# Tuning an antibody against a Lutibacter dodecin

The target, a dodecin family protein from Lutibacter sp.: MAVMKVIEVMASSTKNWEEATKNAVAHASKSVKHIKSAFVQSQSVVINNNSVEEFRVNVKITFEVK

The starting antibody Fv: VH: QVHLEESGGGLVKPGGSLRLSCVASGFTFGKYAMSWIRQAPGKGLEWLSYIYGEEGITSNADSMKGRFTISRDNARSSLYLQVHSLRVEDTAVYYCARSAGSNQAPWNPFEHWGQGTLVTVSS VL: QSALTQPPSASGTPGQRVTISCSGSSSNKGLGGPHWYQQLPGTAPKLLIYSNSNRPSGVPDRFSGSRSGTSASLAISGLRSEDEADYYCAAYVSSDFVWVFGTGTKVTVL

The predicted pose of the binder on its target:
């Protein structure tokens, strides 16, 4: 019987939320195997001098425990 | 009042192992990212590892080379660094640090530091 | 893993202004808000400036930080003997999930 577990990872990118999300999956993959899906819980930005400098995500990563 | 106290340092021969501990008080331990940072005698600061999140998400500097393992016990408000295969270049004061902000984010700066524990690796 | 580059030393007489640069090598990724730490002799580091230019409570306003493009700077105005310390910049490198410290600058008060 497959067991699905979820971890929450925080990641960011200076380019966009898409890269930040890829970074979140990459970060999780260092700790867990068999990642199946990612749910973007939230998106935010860091603003400096009225310009967006950083894109941040909080991502719930679902993976299978074998 | 936030307080961090490292322990577990000492004199070790090359190839040896140590477990460093950091006992925390004055804050809700699990709500903050925590790091280990070291400083060799007469040298600069070197970040080693952090841990954050309920599940214990970690990252390590390349200098760890798989020899150092960070962990924590939220019930005991304690952070650990297990150090294996020690080398002379690992001689340093080892600090634990709490990141700013209670959002557990790994990108927050190191707001509170312990006084450090000395690890000396010498034959 | 590369460190952020700082001059090894800086010096001044009491009352002078001293500046310390901090620069990254990888298109300054992770410099989007460098932080600065002061380490007095024989003590643990202390957060001095965060996110480029913000001072934590208790840090005198003679300490200031700034960033111009890919370089950041810490300035100490009205230099005092108690400012004699090592200073480090630091940044989080989002793409690698690591922190990087600068090489450190020893400030000497003459």
């Amino acid at each position: 019987m497959a067991v699905m577990k979820v971890i929450e990872v925080m990641a960011s990118s200076t380019k966009n939320w898409e890269e930040a999300t890829k970074n979140a999956v990459a970060h999780a993959s260092k700790s867990v195997k068999h990642i199946k899906s990612a749910f973007v819980q939230s998106q935010s930005v860091v603003i400096n001098n009225n310009s967006v400098e950083e894109f941040r995500v909080n991502v719930k990563i679902t993976f299978e425990v074998k | 009042q936030v307080h961090l106290e490292e322990s577990g340092g000492g004199l070790v021969k090359p190839g040896g192992s140590l477990r460093l501990s950091c006992v925390a008080s004055g804050f809700t331990f699990g709500k903050y990212a925590m790091s280990w940072i070291r400083q060799a005698p007469g040298k600069g600061l070197e970040w080693l590892s952090y841990i954050y999140g309920e599940e214990g998400i970690t990252s390590n500097a390349d200098s760890m080379k798989g020899r150092f393992t960070i962990s924590r016990d939220n019930a005991r408000s304690s952070l650990y660094l297990q150090v294996h295969s020690l080398r002379v270049e690992d001689t340093a004061v080892y600090y634990c640090a709490r990141s700013a902000g209670s959002n557990q984010a790994p990108w927050n700066p190191f707001e509170h530091w312990g006084q450090g524990t000395l690890v000396t690796v010498s034959s | 893993q590369s460190a952020l580059t700082q001059p090894p030393s800086a010096s001044g007489t009491p009352g002078q202004r001293v500046t310390i640069s901090c620069s990254g090598s990888s298109s300054n990724k992770g410099l989007g808000g460098p932080h600065w730490y002061q380490q007095l002799p024989g003590t643990a580091p202390k957060l001095l400036i965060y996110s480029n230019s913000n001072r934590p409570s208790g840090v005198p306003d003679r300490f200031s930080g700034s960033r111009s493009g890919t370089s950041a700077s810490l300035a100490i105005s009205g230099l005092r003997s108690e400012d004699e310390a090592d200073y480090y910049c630091a940044a989080y490198v989002s793409s690698d999930f690591v922190w990087v410290f600068g090489t450190g600058t020893k400030v000497t008060v003459l």

The site spanned a helix bearing Asn23 and His27 and neighbouring strands bearing Ile7, Met10, Ser12, Glu53 and Arg56. Target residues appear without a prefix; H: and L: mark the antibody's heavy and light chains, each numbered sequentially.

All structures and outcomes here were computed, and none was measured at the bench. Each design was built from, and compared with, the best so far, called the reference.

## Design 1

With leucine in place of H:Ile57, the binder's predicted hold on the target was essentially unchanged. In CDR-H2, isoleucine had rested against Ile7, Val9 and His27. Leucine kept only Val9, and the H:Tyr50 hydrogen bond to His27 disappeared, but this similarly sized hydrophobe seemed an adequate stand-in. The starting antibody remained the reference.

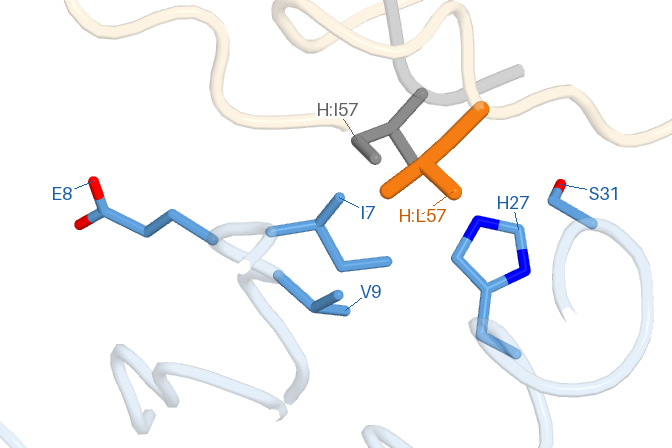
Leucine in place of H:Ile57 near Ile7, Val9 and His27, with the old side chain gray, the new one orange and target residues blue. Each close-up shows one of several predicted models, with close polar atoms joined by dashes; the text follows the consensus of the predictions, so the two can differ.

## Design 2

Following three substitutions, phenylalanine in place of H:Trp107, glutamine in place of L:Gly33 and aspartate in place of L:Ser95, predicted affinity increased greatly.

In CDR-H3, phenylalanine kept tryptophan's packing against Met10, Ala11 and Arg56 and added Ser12. Neither light-chain position had made steady contact before. Now L:Gln33 lay against Val46 and Glu53 and hydrogen-bonded to Glu54 and Arg56, its amide able to partner either charge, while L:Asp95 bonded to Asn23. H:Asn-independent changes also appeared around the site: L:Asn52 bonded to Glu53 and the L:Ser94 backbone to Asn23, while contacts with His27 rearranged. No single substitution could be credited, and all three entered the new reference.

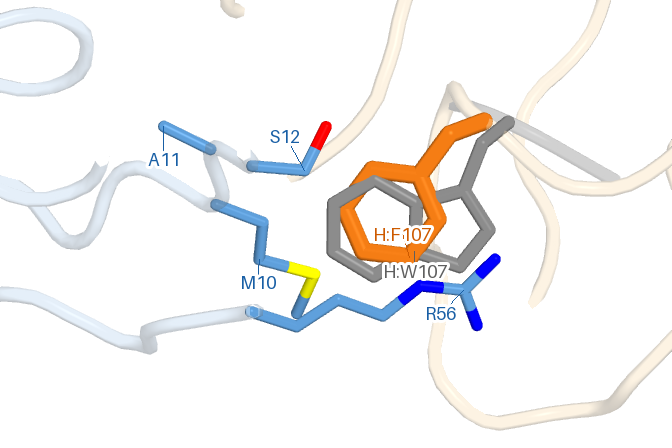
Phenylalanine in place of H:Trp107, with Met10, Ala11, Ser12 and Arg56.

## Design 3

With proline in place of L:Gly30, affinity was predicted to fall. Glycine had only grazed Thr14, whereas proline packed against it, so the contacts did not explain the loss. Proline's rigid backbone may have suited CDR-L1 poorly. Glycine stayed.

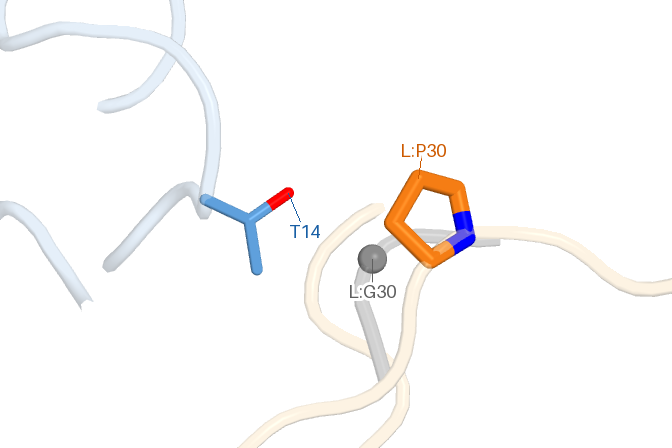
Proline in place of L:Gly30, beside Thr14.

## Design 4

With glutamate in place of L:Phe97, the modelled hold loosened sharply. This CDR-L3 ring had covered Asn23, Ala26, His27 and Lys30 on the helix; the variant could not be placed reliably. A carboxylate probably could not replace that broad nonpolar surface, even with Lys30 nearby. Phenylalanine was kept.

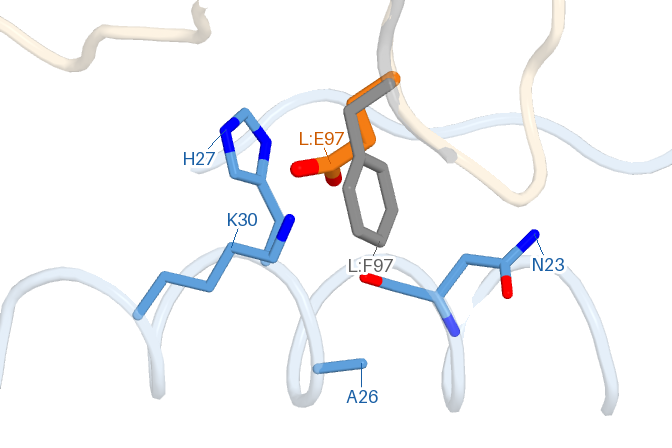
Glutamate in place of L:Phe97, overlaid on the earlier pose, with Asn23, Ala26, His27 and Lys30.

## Design 5

Following leucine in place of H:Ile57, aspartate in place of L:Lys29 and arginine in place of L:Pro34, computed affinity decreased. Leucine traded Ile7 for Val9, and the H:Thr58 backbone lost its bond to His27, which H:Tyr50 and H:Tyr52 engaged instead. L:Asp29 merely brushed Lys15, and L:Arg34 found no steady partner. Since leucine had been tolerated earlier, suspicion fell on the CDR-L1 pair, though neither was isolated. The reference stood.

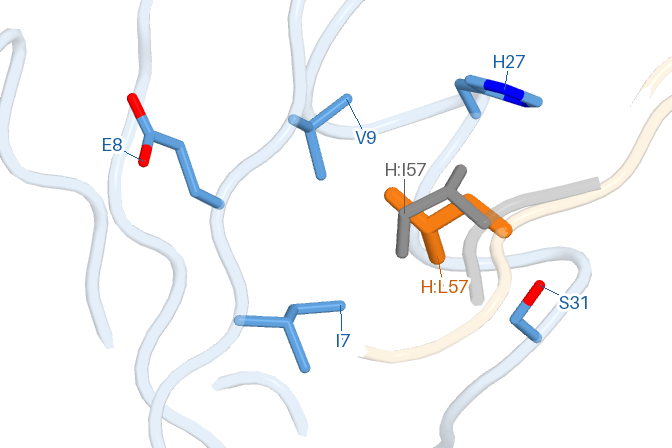
Leucine in place of H:Ile57, with Ile7, Val9, His27 and Ser31.

## Design 6

With threonine in place of L:Leu31, affinity was expected to drop. Either side chain only skimmed Thr14, but nearby L:Gln33 lost its contacts with Val46, Glu54 and Arg56, while H:Asn108 picked up a bond to Arg56. Leucine may have supported the loop shape that positioned the glutamine, and it was retained.

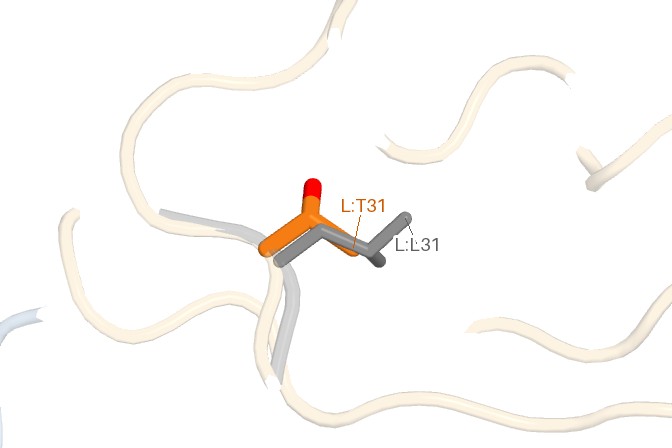
Threonine in place of L:Leu31, with no target residue close enough to draw.

## Design 7

With leucine in place of H:Ala33, the predicted hold tightened. Neither residue made steady target contact from this CDR-H1 position, so the effect was presumably indirect, with the larger side chain nudging CDR-H2. There, H:Glu55 gained a salt bridge to Lys5 and packing against Phe63, and H:Tyr50 regained its bond to His27. H:Tyr52 released Met10, and the H:Thr58 backbone released His27. This became the reference.

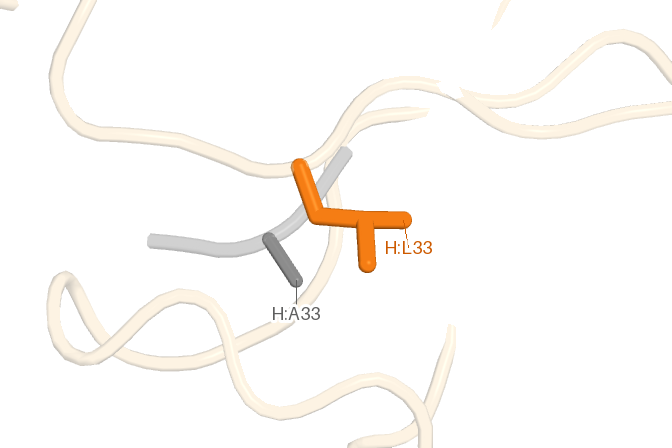
Leucine in place of H:Ala33, with no target residue within drawing range.

## Design 8

Following aspartate in place of L:Gly32, tryptophan in place of L:Tyr92 and glutamate in place of L:Asp95, modelled affinity decreased steeply. Where glycine had grazed Glu54, aspartate brought a like charge close, a plausible source of repulsion. Tryptophan, like tyrosine, made only glancing contact, and the longer glutamate lost the bond to Asn23. L:Gln33 also let go of Arg56. The blame could not be divided, and none of the three was kept.

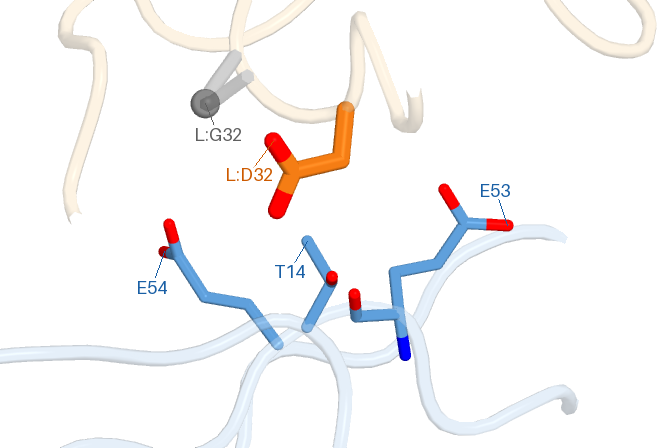
Aspartate in place of L:Gly32 near Thr14, Glu53 and Glu54, with the old binder overlaid on the new pose.

## Design 9

With glutamate in place of H:Ile57, affinity was predicted to plunge. Isoleucine had nestled against Ile7 and Ser31; with glutamate, no dependable binding arrangement emerged. Given leucine's earlier tolerance, this spot appeared to accept some change in shape but not a charge against its largely nonpolar surface. Isoleucine stayed.

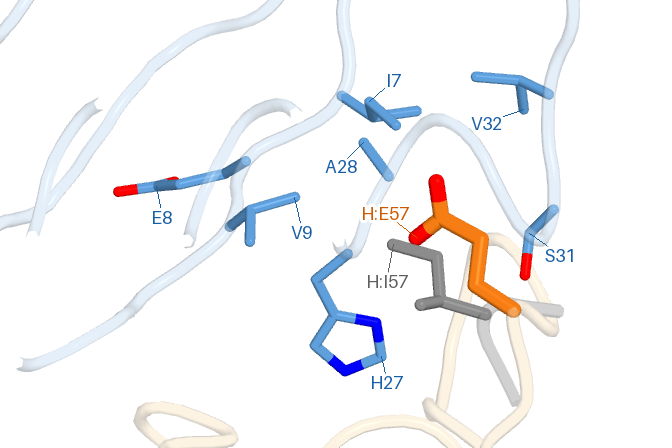
Glutamate in place of H:Ile57, overlaid on the earlier pose, with Ile7, Val9, His27, Ser31 and Val32.

## Design 10

With tyrosine in place of H:Ala105, the computed hold became far looser. Both residues packed against Met10, but H:Asn103 now lost that contact, and the backbone bonds from L:Arg67 to Asn48 and L:Ser94 to Asn23 vanished. The bulky ring may have shifted the whole antibody. Alanine was retained.

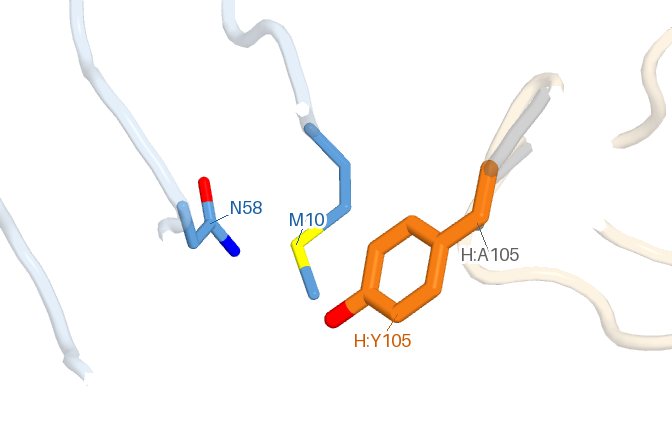
Tyrosine in place of H:Ala105, with Met10 and Asn58.

## Design 11

Following serine in place of H:Glu55, leucine in place of L:Gly32 and serine in place of L:Asp95, predicted affinity decreased greatly. H:Ser55, short and neutral, still touched Ile7 but gave up Phe63 and the Lys5 salt bridge. L:Ser95 lost Asn23. L:Leu32 gained packing against Thr14 and Glu53, while framework residue L:Arg67 lost its packing on Glu53 and its bond to Asn48. Any of these could have contributed, and the reference was unchanged.

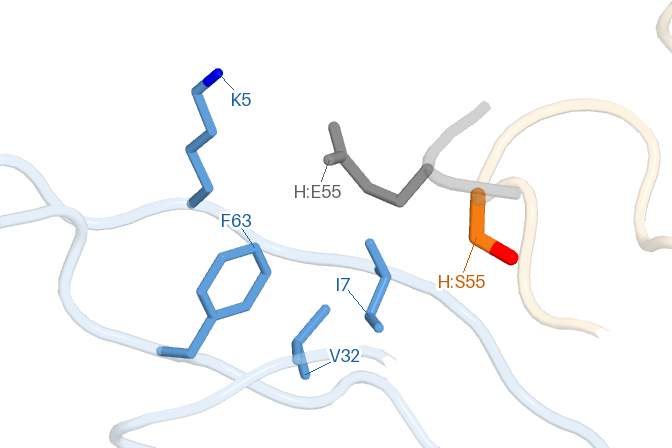
Serine in place of H:Glu55, with Lys5, Ile7, Val32 and Phe63.

## Design 12

With lysine in place of H:Tyr50, tyrosine in place of H:Phe107 and asparagine in place of L:Gln33, affinity was expected to fall drastically. The original residues had engaged His27, the Met10 patch and the Glu54–Arg56 pair, respectively, and the variant yielded no trustworthy complex. Losing a ring, adding a hydroxyl or shortening an amide's reach could each have mattered. All three were discarded.

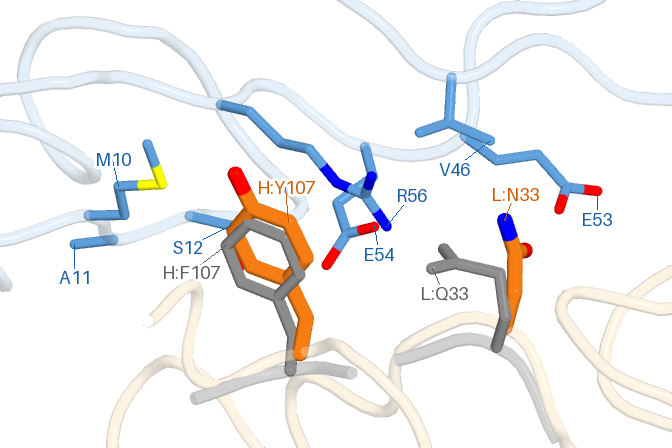
Tyrosine in place of H:Phe107 and asparagine in place of L:Gln33, with Met10, Ser12, Val46, Glu54 and Arg56.

## Design 13

With glycine in place of L:Ser94, the predicted hold weakened severely. Serine had packed against Ser12 and bonded to Asn23 through its backbone; glycine hardly reached either. Despite new contacts elsewhere, H:Ala105 and H:Pro106 left Met10, and H:Phe107 left Ala11. Serine's snug fit may have helped seat both CDR3 loops, and it stayed.

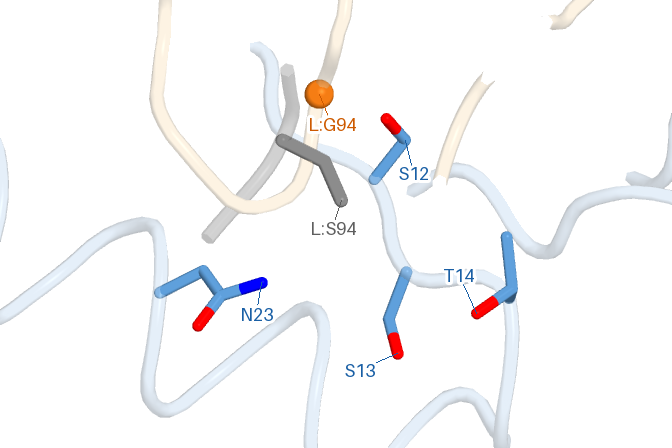
Glycine in place of L:Ser94, with Ser12, Ser13, Thr14 and Asn23.

## Design 14

Following phenylalanine in place of H:Tyr52, valine in place of L:Leu31 and tryptophan in place of L:Ser94, computed affinity decreased sharply. Phenylalanine packed against His27, which tyrosine had only brushed, and valine lost leucine's faint touch on Thr14. Tryptophan spread over Ser12, Ser13 and Thr14, but neither it nor L:Asp95 bonded to Asn23. Extra packing seemingly failed to offset those bonds, though no substitution was isolated. The reference held.

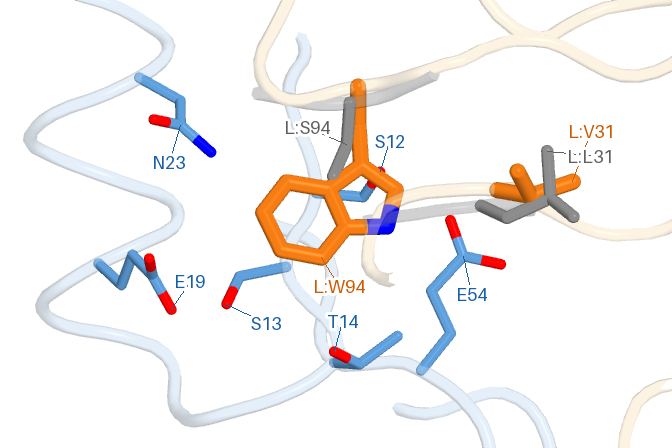
Tryptophan in place of L:Ser94 and valine in place of L:Leu31, with Ser12, Ser13, Thr14 and Asn23.

## Design 15

With histidine in place of L:Gln33, affinity was predicted to drop greatly. Histidine preserved the packing against Val46 and the hydrogen bonds to Glu54 and Arg56, so the contacts left the result unexplained. Glutamine was kept.

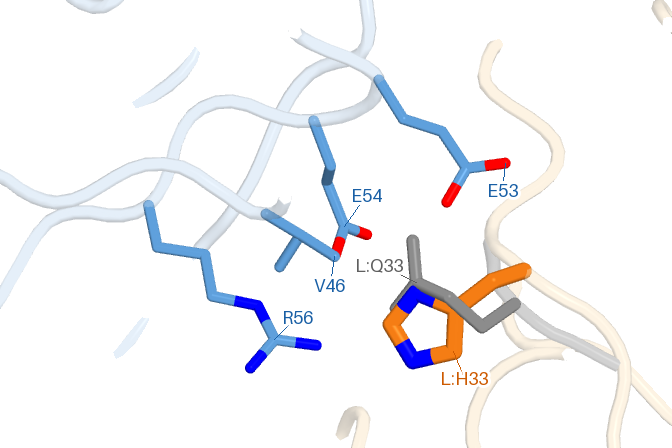
Histidine in place of L:Gln33, with Val46, Glu53, Glu54 and Arg56.

## The final antibody

Design 7 was best overall, carrying H:Leu33, H:Phe107, L:Gln33 and L:Asp95. Its interface was confidently modelled and its predicted binding far exceeded the starting antibody's.

Its sequence: VH: QVHLEESGGGLVKPGGSLRLSCVASGFTFGKYLMSWIRQAPGKGLEWLSYIYGEEGITSNADSMKGRFTISRDNARSSLYLQVHSLRVEDTAVYYCARSAGSNQAPFNPFEHWGQGTLVTVSS VL: QSALTQPPSASGTPGQRVTISCSGSSSNKGLGQPHWYQQLPGTAPKLLIYSNSNRPSGVPDRFSGSRSGTSASLAISGLRSEDEADYYCAAYVSDDFVWVFGTGTKVTVL

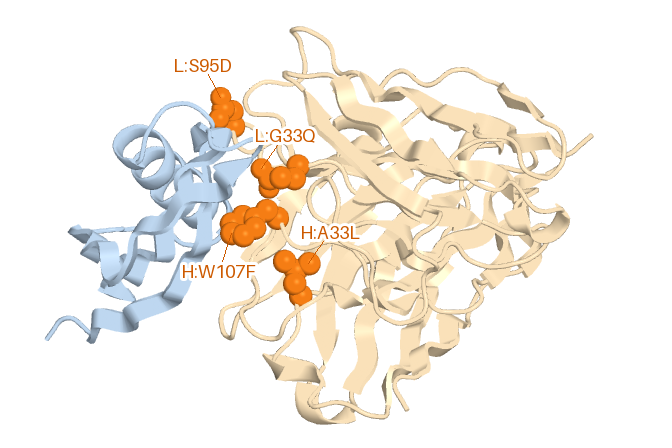
The final complex, with the target pale blue, the binder pale orange and side chains that differ from the start as orange spheres.

## What this target wants

The predictions favored nonpolar side chains on the main packing surfaces: L:Phe97 on the helix, an aliphatic H:57 near Ile7, and a small H:Ala105 alongside H:Phe107 at Met10. Around these, they favored well-fitted polar partners: L:Gln33 for Glu54 and Arg56, and L:Ser94 for Ser12 and Asn23. L:Asp95 at Asn23, H:Glu55 at Lys5 and H:Tyr50 at His27 belonged to the preferred arrangement too, although none was changed alone. H:Leu33 and L:Leu31 appeared to help indirectly.

They disfavored acids at H:57 and L:97, bulk at H:105, proline at L:30, glycine at L:94, histidine at L:33 and, less certainly, negative charge beside Glu54. Keeping or adding contacts did not guarantee stronger predicted binding.